The target is YafQ, a bacterial toxin that cleaves mRNA. Its site is a mostly helical surface, bordered by a strand and loops, that mixes aromatic and charged side chains.

Target sequence: MYTLRMQGKFKRDLKLCAKRGYDMSLMWYAAGMLYETGILPPMYLTHRLKGKFSGYYECHITPDWLLIWYISGNEIVFVSTGTHSDLLDR

Starting antibody Fv: VH: EVQLVESGAEVKKPGSSVKVSCKASGGTFSRSFISWVRQAPGQGLEWMGRIMVRYGQTRYAQKFQGRVTITADESTSTAYMELSSLRSEDTAVYYCARSNWTRAGSAFDYWGQGTTVTVSS VL: QSALTQPASVSGSLGQSVTISCTGTSSDVDIGEFVSWYQQHPGKAPNLMIYDDDRASGVSNRFSGSKSGNTASLTISGLQAEDEADYYCSSLASNLRIVFGGGTKLTVL

Predicted starting complex, target first:
Amino acid sequence: MYTLRMQGKFKRDLKLCAKRGYDMSLMWYAAGMLYETGILPPMYLTHRLKGKFSGYYECHITPDWLLIWYISGNEIVFVSTGTHSDLLDR
Amino acid sequence: EVQLVESGAEVKKPGSSVKVSCKASGGTFSRSFISWVRQAPGQGLEWMGRIMVRYGQTRYAQKFQGRVTITADESTSTAYMELSSLRSEDTAVYYCARSNWTRAGSAFDYWGQGTTVTVSS
Amino acid sequence: QSALTQPASVSGSLGQSVTISCTGTSSDVDIGEFVSWYQQHPGKAPNLMIYDDDRASGVSNRFSGSKSGNTASLTISGLQAEDEADYYCSSLASNLRIVFGGGTKLTVL
């Protein structure tokens, strides 16, 4: 099992997603699976990012709702979440 | 407005089980974390576990693992906590509480009135 | 047990300020994410006061929360008689479990 950490940006992104009326239960369901195994089912379309974000993972909570994290030792660090537009601000 | 109403007080014998109900009204029950928190007389708050209602996903405090079962019934907007193999130290007030989604389900913004469970012979 | 340590009691005079600390134990459990503070008057359910650094709806701006390193703090300014109560911190631990501090009894002198 992993330990989970959250960056400040991720916490702000959660507030924005909730304000937009997203079903935040989908986020915490995925977080639970990452905690247990570090792996999500194939339907989440998990892949590694390249270029500026090399070393990060991305998945789709829904088709336009992304979750980004990286792994450091036994820690999963949540970096950001939101739409493609929200993530372009990086 | 969210309101949580718990079932009435219980007196139980050691070795038996208790099942406390928590009926929610107002707000969206299916998109809630429902936690159970107990408080023994003169003691502090102790988190027992929670359920993510929509998925039935549970997580329990290590201390209660194997003795506690938390369930939810969306059709009646009611959560349940069952504690088995009761001992005298399980005498406490049992609260249900709703978790705030925007804070990772950690902020308990609504609480039931509490259910007193007394375990005595 | 607790992953979160609070002083057993604190006191302050009417109109003064007090700070209640909440410190995570090290090694396996730190103060985690989303620290919350609750006020509990005798015979009543707890009441959410602070979540992270935000006040819950209807809570006076005399209450503020902060976090530095492995310690969270609740500061109550302008103490009033009705502030006399028990105060609990809680945190979402890195294993997705909730932990409570042991509680602090605030006495207003």

Every structure here is computed, and each effect on binding is a judgment from a predicted interface, not a measurement. Numbering runs sequentially along each chain rather than following an antibody scheme.

At the start, the heavy-chain loops cover target W28 and Y29, while the light-chain loops meet target L4, M6, K11 and Y35. Each round is compared with the working design, the best so far.

Q: What does heavy-chain Q57T/A104F do?

A: The predicted effect is neutral, so neither swap is kept. In CDR-H3, F104 reaches beyond target W28 to L4 and F78, and in CDR-H2, T57 gains a hydrogen bond to target E36. Contacts lost elsewhere with target A18, K11 and Y35 may offset these gains.

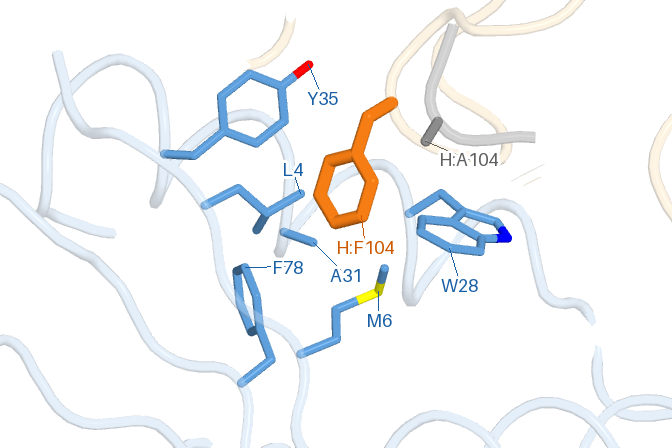
Heavy-chain A104F near target L4, W28 and F78, with the old binder overlaid on the new pose (old side chain gray, new orange, target blue). These views use one predicted model apiece and draw its polar contacts as dashes; the description keeps to bonds found in a majority of the models.

Q: How does heavy-chain Y55F/T102D fare?

A: The predicted effect is positive, and both swaps enter the working design. Without the hydroxyl, CDR-H2 F55 keeps target S25 and Y29 and adds L26, plausibly suiting that nonpolar neighbor. CDR-H3 D102 rests against target A18 as threonine did. Neither swap can be credited alone.

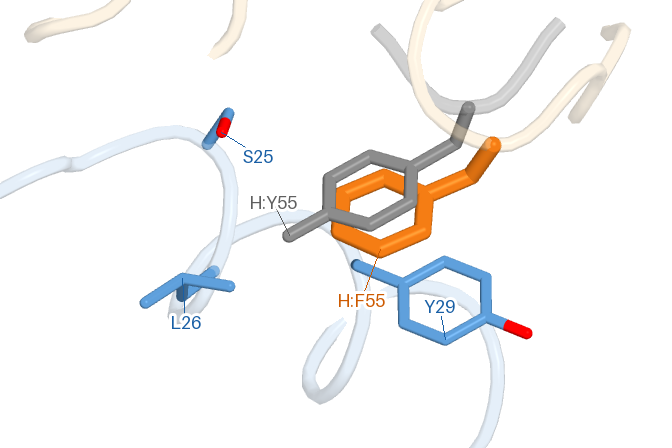
Heavy-chain Y55F beside target S25, L26 and Y29.

Q: What about heavy-chain F55V with light-chain R97K?

A: This round has a negative predicted effect. The short valine retains target Y29 but loses S25 and L26. In CDR-L3, lysine fails to reproduce arginine's hydrogen bond to target Y35, despite sharing its charge.

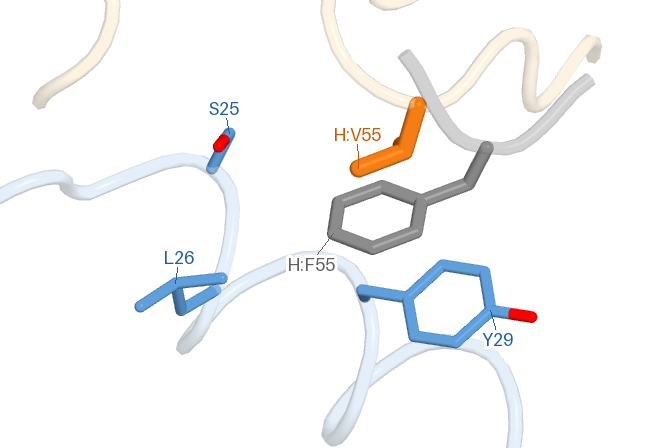
Heavy-chain F55V beside target S25, L26 and Y29.

Q: What follows from heavy-chain M52R/F55M?

A: The predicted effect is strongly negative. The complex cannot be modelled reliably, so its contacts are unknown. CDR-H2 M52 lay against target W28 and Y29, and placing a charge there while removing the nearby heavy-chain ring may disrupt nonpolar packing.

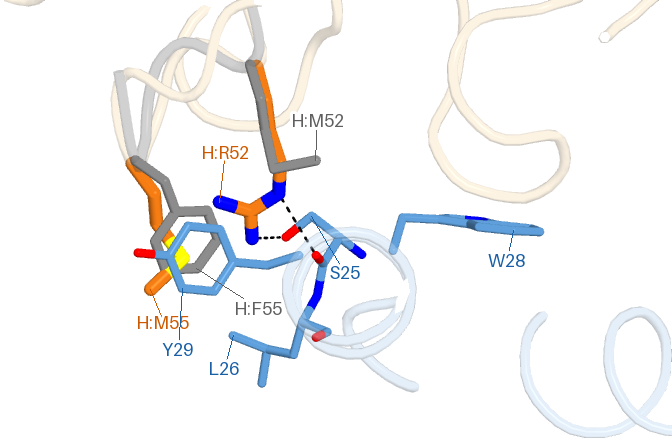
Heavy-chain M52R/F55M with target S25, L26, W28 and Y29.

Q: How do heavy-chain A104Y and light-chain L96R compare?

A: Their predicted effect is strongly negative, and the binder's placement is uncertain. A104 sat against target W28, and CDR-L3 L96 against target L4 and Y35. Extra bulk or buried charge could be responsible.

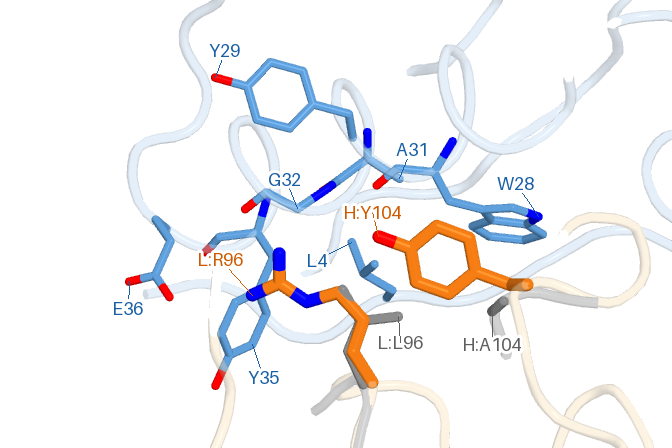
Light-chain L96R and heavy-chain A104Y, overlaid on the earlier pose, near target L4, W28 and Y35.

Q: What happens with heavy-chain D102S and light-chain D54Q?

A: A large negative effect is predicted. S102 only grazes target A18, and CDR-L2 Q54 loses a faint contact with target K15. The salt bridge to target K11 passes from light-chain E33 to D30. Removing two acids near a lysine-rich helix may weaken the modelled attraction.

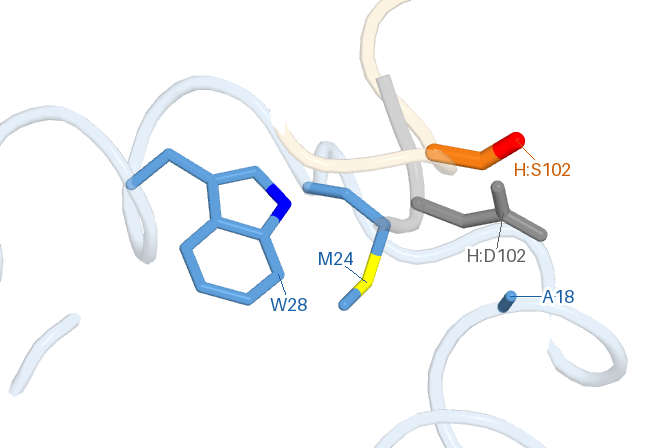
Heavy-chain D102S near target A18, M24 and W28.

Q: What do heavy-chain Q57N and light-chain S94Y do?

A: The predicted effect is negative. N57 still meets target Y29. CDR-L3 Y94 lies against target T3 and R5, but the backbone hydrogen bond to target L4 disappears, as does light-chain R97's bond to target Y35. The new packing apparently does not compensate.

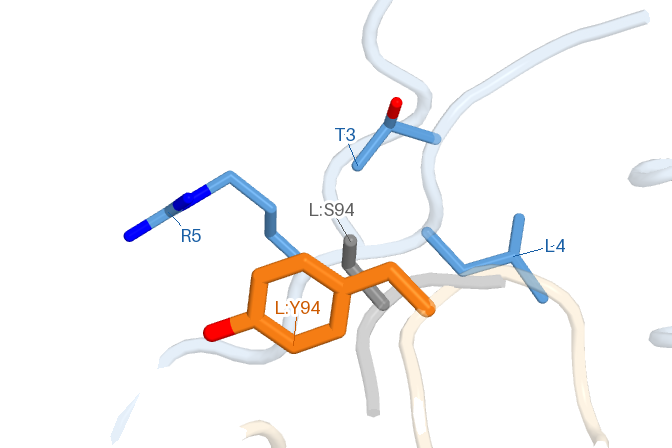
Light-chain S94Y beside target T3, L4 and R5.

Q: How does heavy-chain R54L fare with light-chain L96W?

A: The pair has a strongly negative predicted effect. Leucine cannot keep CDR-H2's salt bridge to target D23. The bulky W96 leaves target Y35 for M6 and W28 while retaining L4. The binder shifts, and heavy-chain R59 loses its salt bridge to target E36.

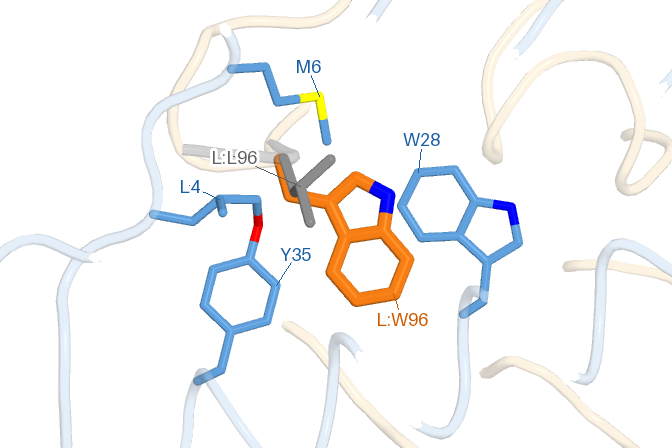
Light-chain L96W near target L4, M6, W28 and Y35, with the old binder overlaid on the new pose.

Q: What about heavy-chain F55Y/D102K?

A: Here the predicted effect is negative. Y55 holds only target Y29, while K102 merely skims target A18 and its surroundings. Light-chain E33 also loses its salt bridge to target K11. Reversing the charge may suit this basic stretch of the target poorly.

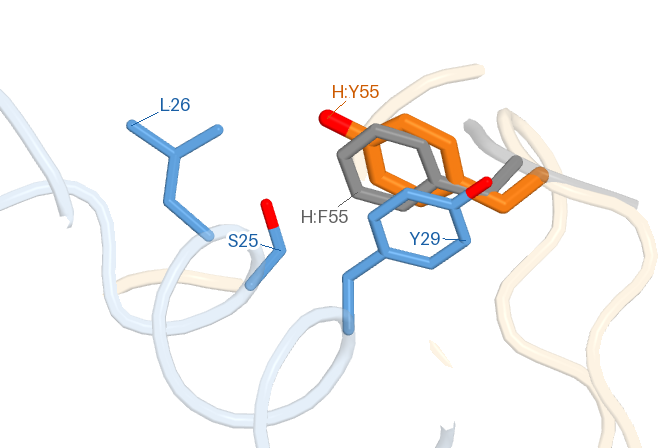
Heavy-chain F55Y beside target S25, L26 and Y29.

Q: And heavy-chain F55Y with light-chain E33Q?

A: The effect is predicted to be negative. Y55 loses target L26, and in CDR-L1 the neutral Q33 gives up the salt bridge to target K11 and close contact with M6. Either swap could contribute.

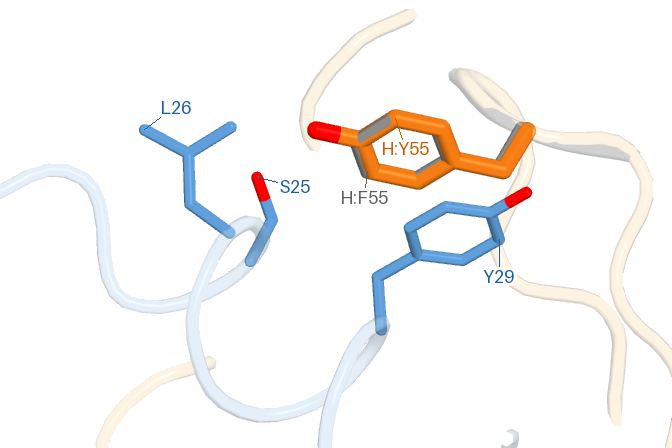
Heavy-chain F55Y with target S25, L26 and Y29.

Q: What comes of heavy-chain F55L with light-chain N95M?

A: The predicted effect is strongly negative. L55 misses target L26, while CDR-L3 M95 still touches target Y35. Elsewhere, heavy-chain M52 leaves target Y29, light-chain F34 leaves target W28, and light-chain D53 loses its salt bridge to target K15. This wider loosening may explain the size of the drop.

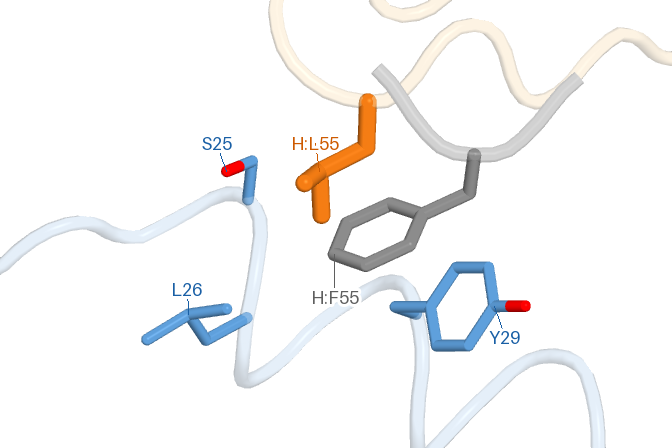
Heavy-chain F55L beside target S25, L26 and Y29.

Q: How do heavy-chain R31K and light-chain L96H fare?

A: They have a negative predicted effect. CDR-H1 K31 loses only a marginal contact with target D23. H96 keeps target L4 and Y35, but its polar ring may suit them less than leucine does. Other light-chain contacts with target K11, K15 and Y35 fall away.

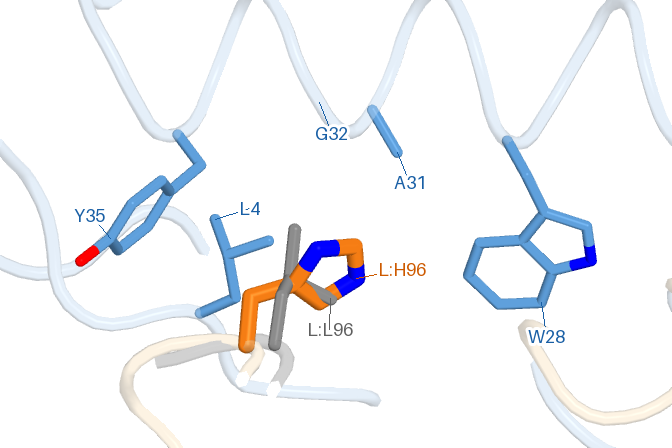
Light-chain L96H near target L4, W28 and Y35.

Q: What does heavy-chain R54K/Q57E do?

A: A positive effect is predicted, and both swaps join the working design. K54 preserves the salt bridge to target D23, and E57 lies against target Y29 as glutamine did. These unchanged contacts do not explain the gain.

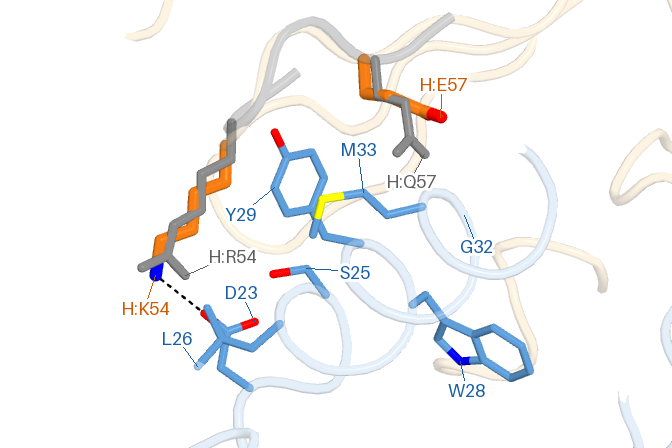
Heavy-chain R54K/Q57E near target D23, S25 and Y29.

Q: What happens with heavy-chain W101V/A107G?

A: The predicted effect is positive, so both CDR-H3 swaps are carried forward. By this stage W101 has no consistent target contact, whereas V101 nestles against target M24 and S25 and makes a backbone hydrogen bond to W28. Heavy-chain R103 also no longer sits near the like charge of target K15. G107, like alanine, stays off the target, though the two smaller residues may together help the loop settle.

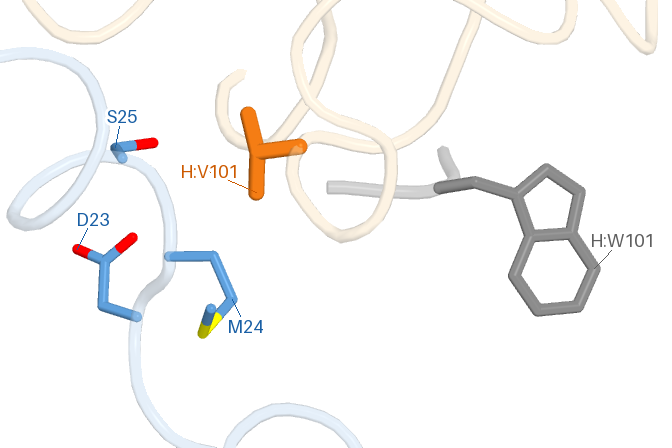
Heavy-chain W101V near target D23, M24 and S25, with the old binder overlaid on the new pose.

Q: What about heavy-chain F55Y with light-chain L96F?

A: The predicted effect is neutral, and the working design stands. This time Y55 retains target S25, L26 and Y29, so the hydroxyl is not always an obstacle. F96 adds target W28, A31 and G32, but heavy-chain R59 and light-chain R97 lose target Y35, perhaps cancelling the benefit.

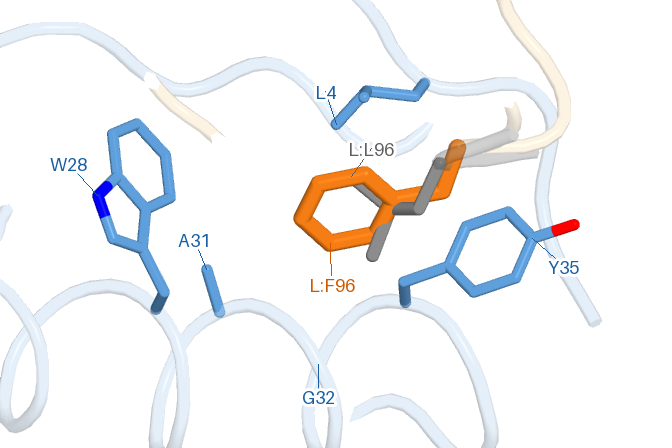
Light-chain L96F among target L4, W28, A31, G32 and Y35.

Q: How does heavy-chain R31P/R59S compare?

A: Its predicted effect is negative. P31 remains peripheral, while CDR-H2 S59 loses arginine's salt bridge to target E36 and its contact with Y35. The short, uncharged serine is a plausible cause, though proline may also alter its own loop.

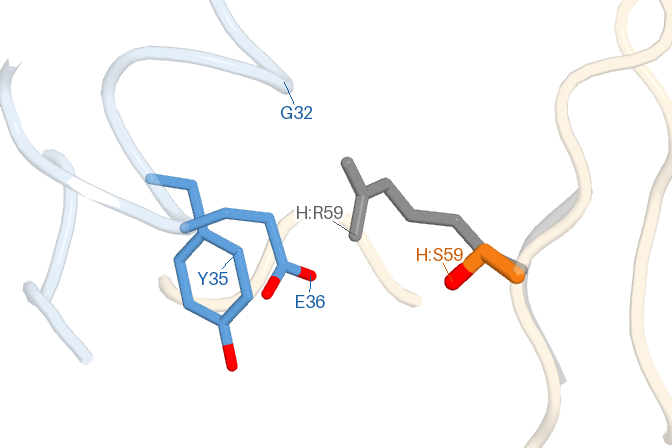
Heavy-chain R59S near target G32, Y35 and E36.

Q: What follows from light-chain D54Y/R97P?

A: A strongly negative effect is predicted. Y54 no longer brushes target K15, and P97 drops the hydrogen bond to target Y35. Light-chain S94's backbone bond to target L4 and heavy-chain R59's salt bridge to target E36 also go, suggesting that proline distorts CDR-L3.

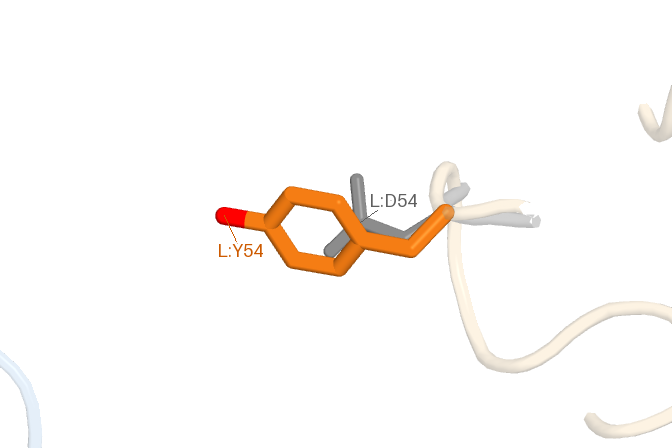
Light-chain D54Y, with the old binder overlaid on the new pose and no target residue near enough to draw.

The best design overall carries heavy-chain R54K/Y55F/Q57E/W101V/T102D/A107G and an unchanged light chain. Its interface is confidently modelled and is predicted to be far better than the starting one.

Final design: VH: EVQLVESGAEVKKPGSSVKVSCKASGGTFSRSFISWVRQAPGQGLEWMGRIMVKFGETRYAQKFQGRVTITADESTSTAYMELSSLRSEDTAVYYCARSNVDRAGSGFDYWGQGTTVTVSS VL: QSALTQPASVSGSLGQSVTISCTGTSSDVDIGEFVSWYQQHPGKAPNLMIYDDDRASGVSNRFSGSKSGNTASLTISGLQAEDEADYYCSSLASNLRIVFGGGTKLTVL

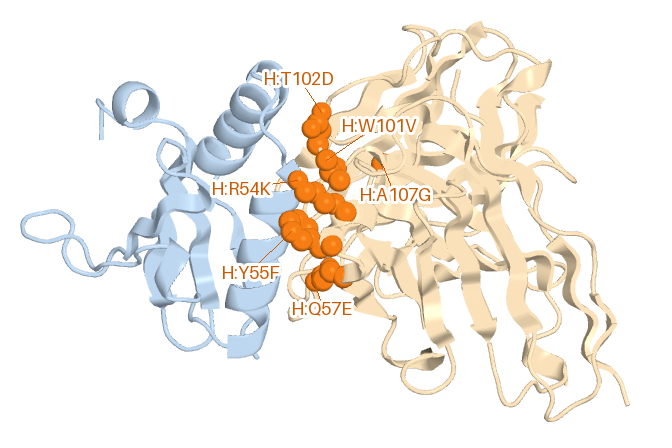
The final complex, with the target pale blue, the binder pale orange and the changed side chains as orange spheres.

For this target, the predictions favor a nonpolar center, with heavy-chain F33, M52 and A104 against target W28 and a compact V101 beside target M24 and S25. They favor an aromatic ring at heavy-chain 55 over target S25, L26 and Y29, most consistently phenylalanine. Light-chain 96 suits leucine, or perhaps phenylalanine, against target L4 and Y35, with light-chain F34 covering target M6.

Around that center they favor complementary charges: heavy-chain K54 or R54 for target D23, heavy-chain R59 for target E36, and light-chain E33, D52 and D53 for target K11 and K15. They also favor an acid at heavy-chain 102 and intact hydrogen bonds from light-chain S94 and R97.

Because swaps come in pairs, individual blame is tentative. Still, the predictions argue against charge in the nonpolar center, nonaromatic residues at heavy-chain 55, polar or oversized residues at light-chain 96, proline at light-chain 97, and giving up the flanking salt bridges.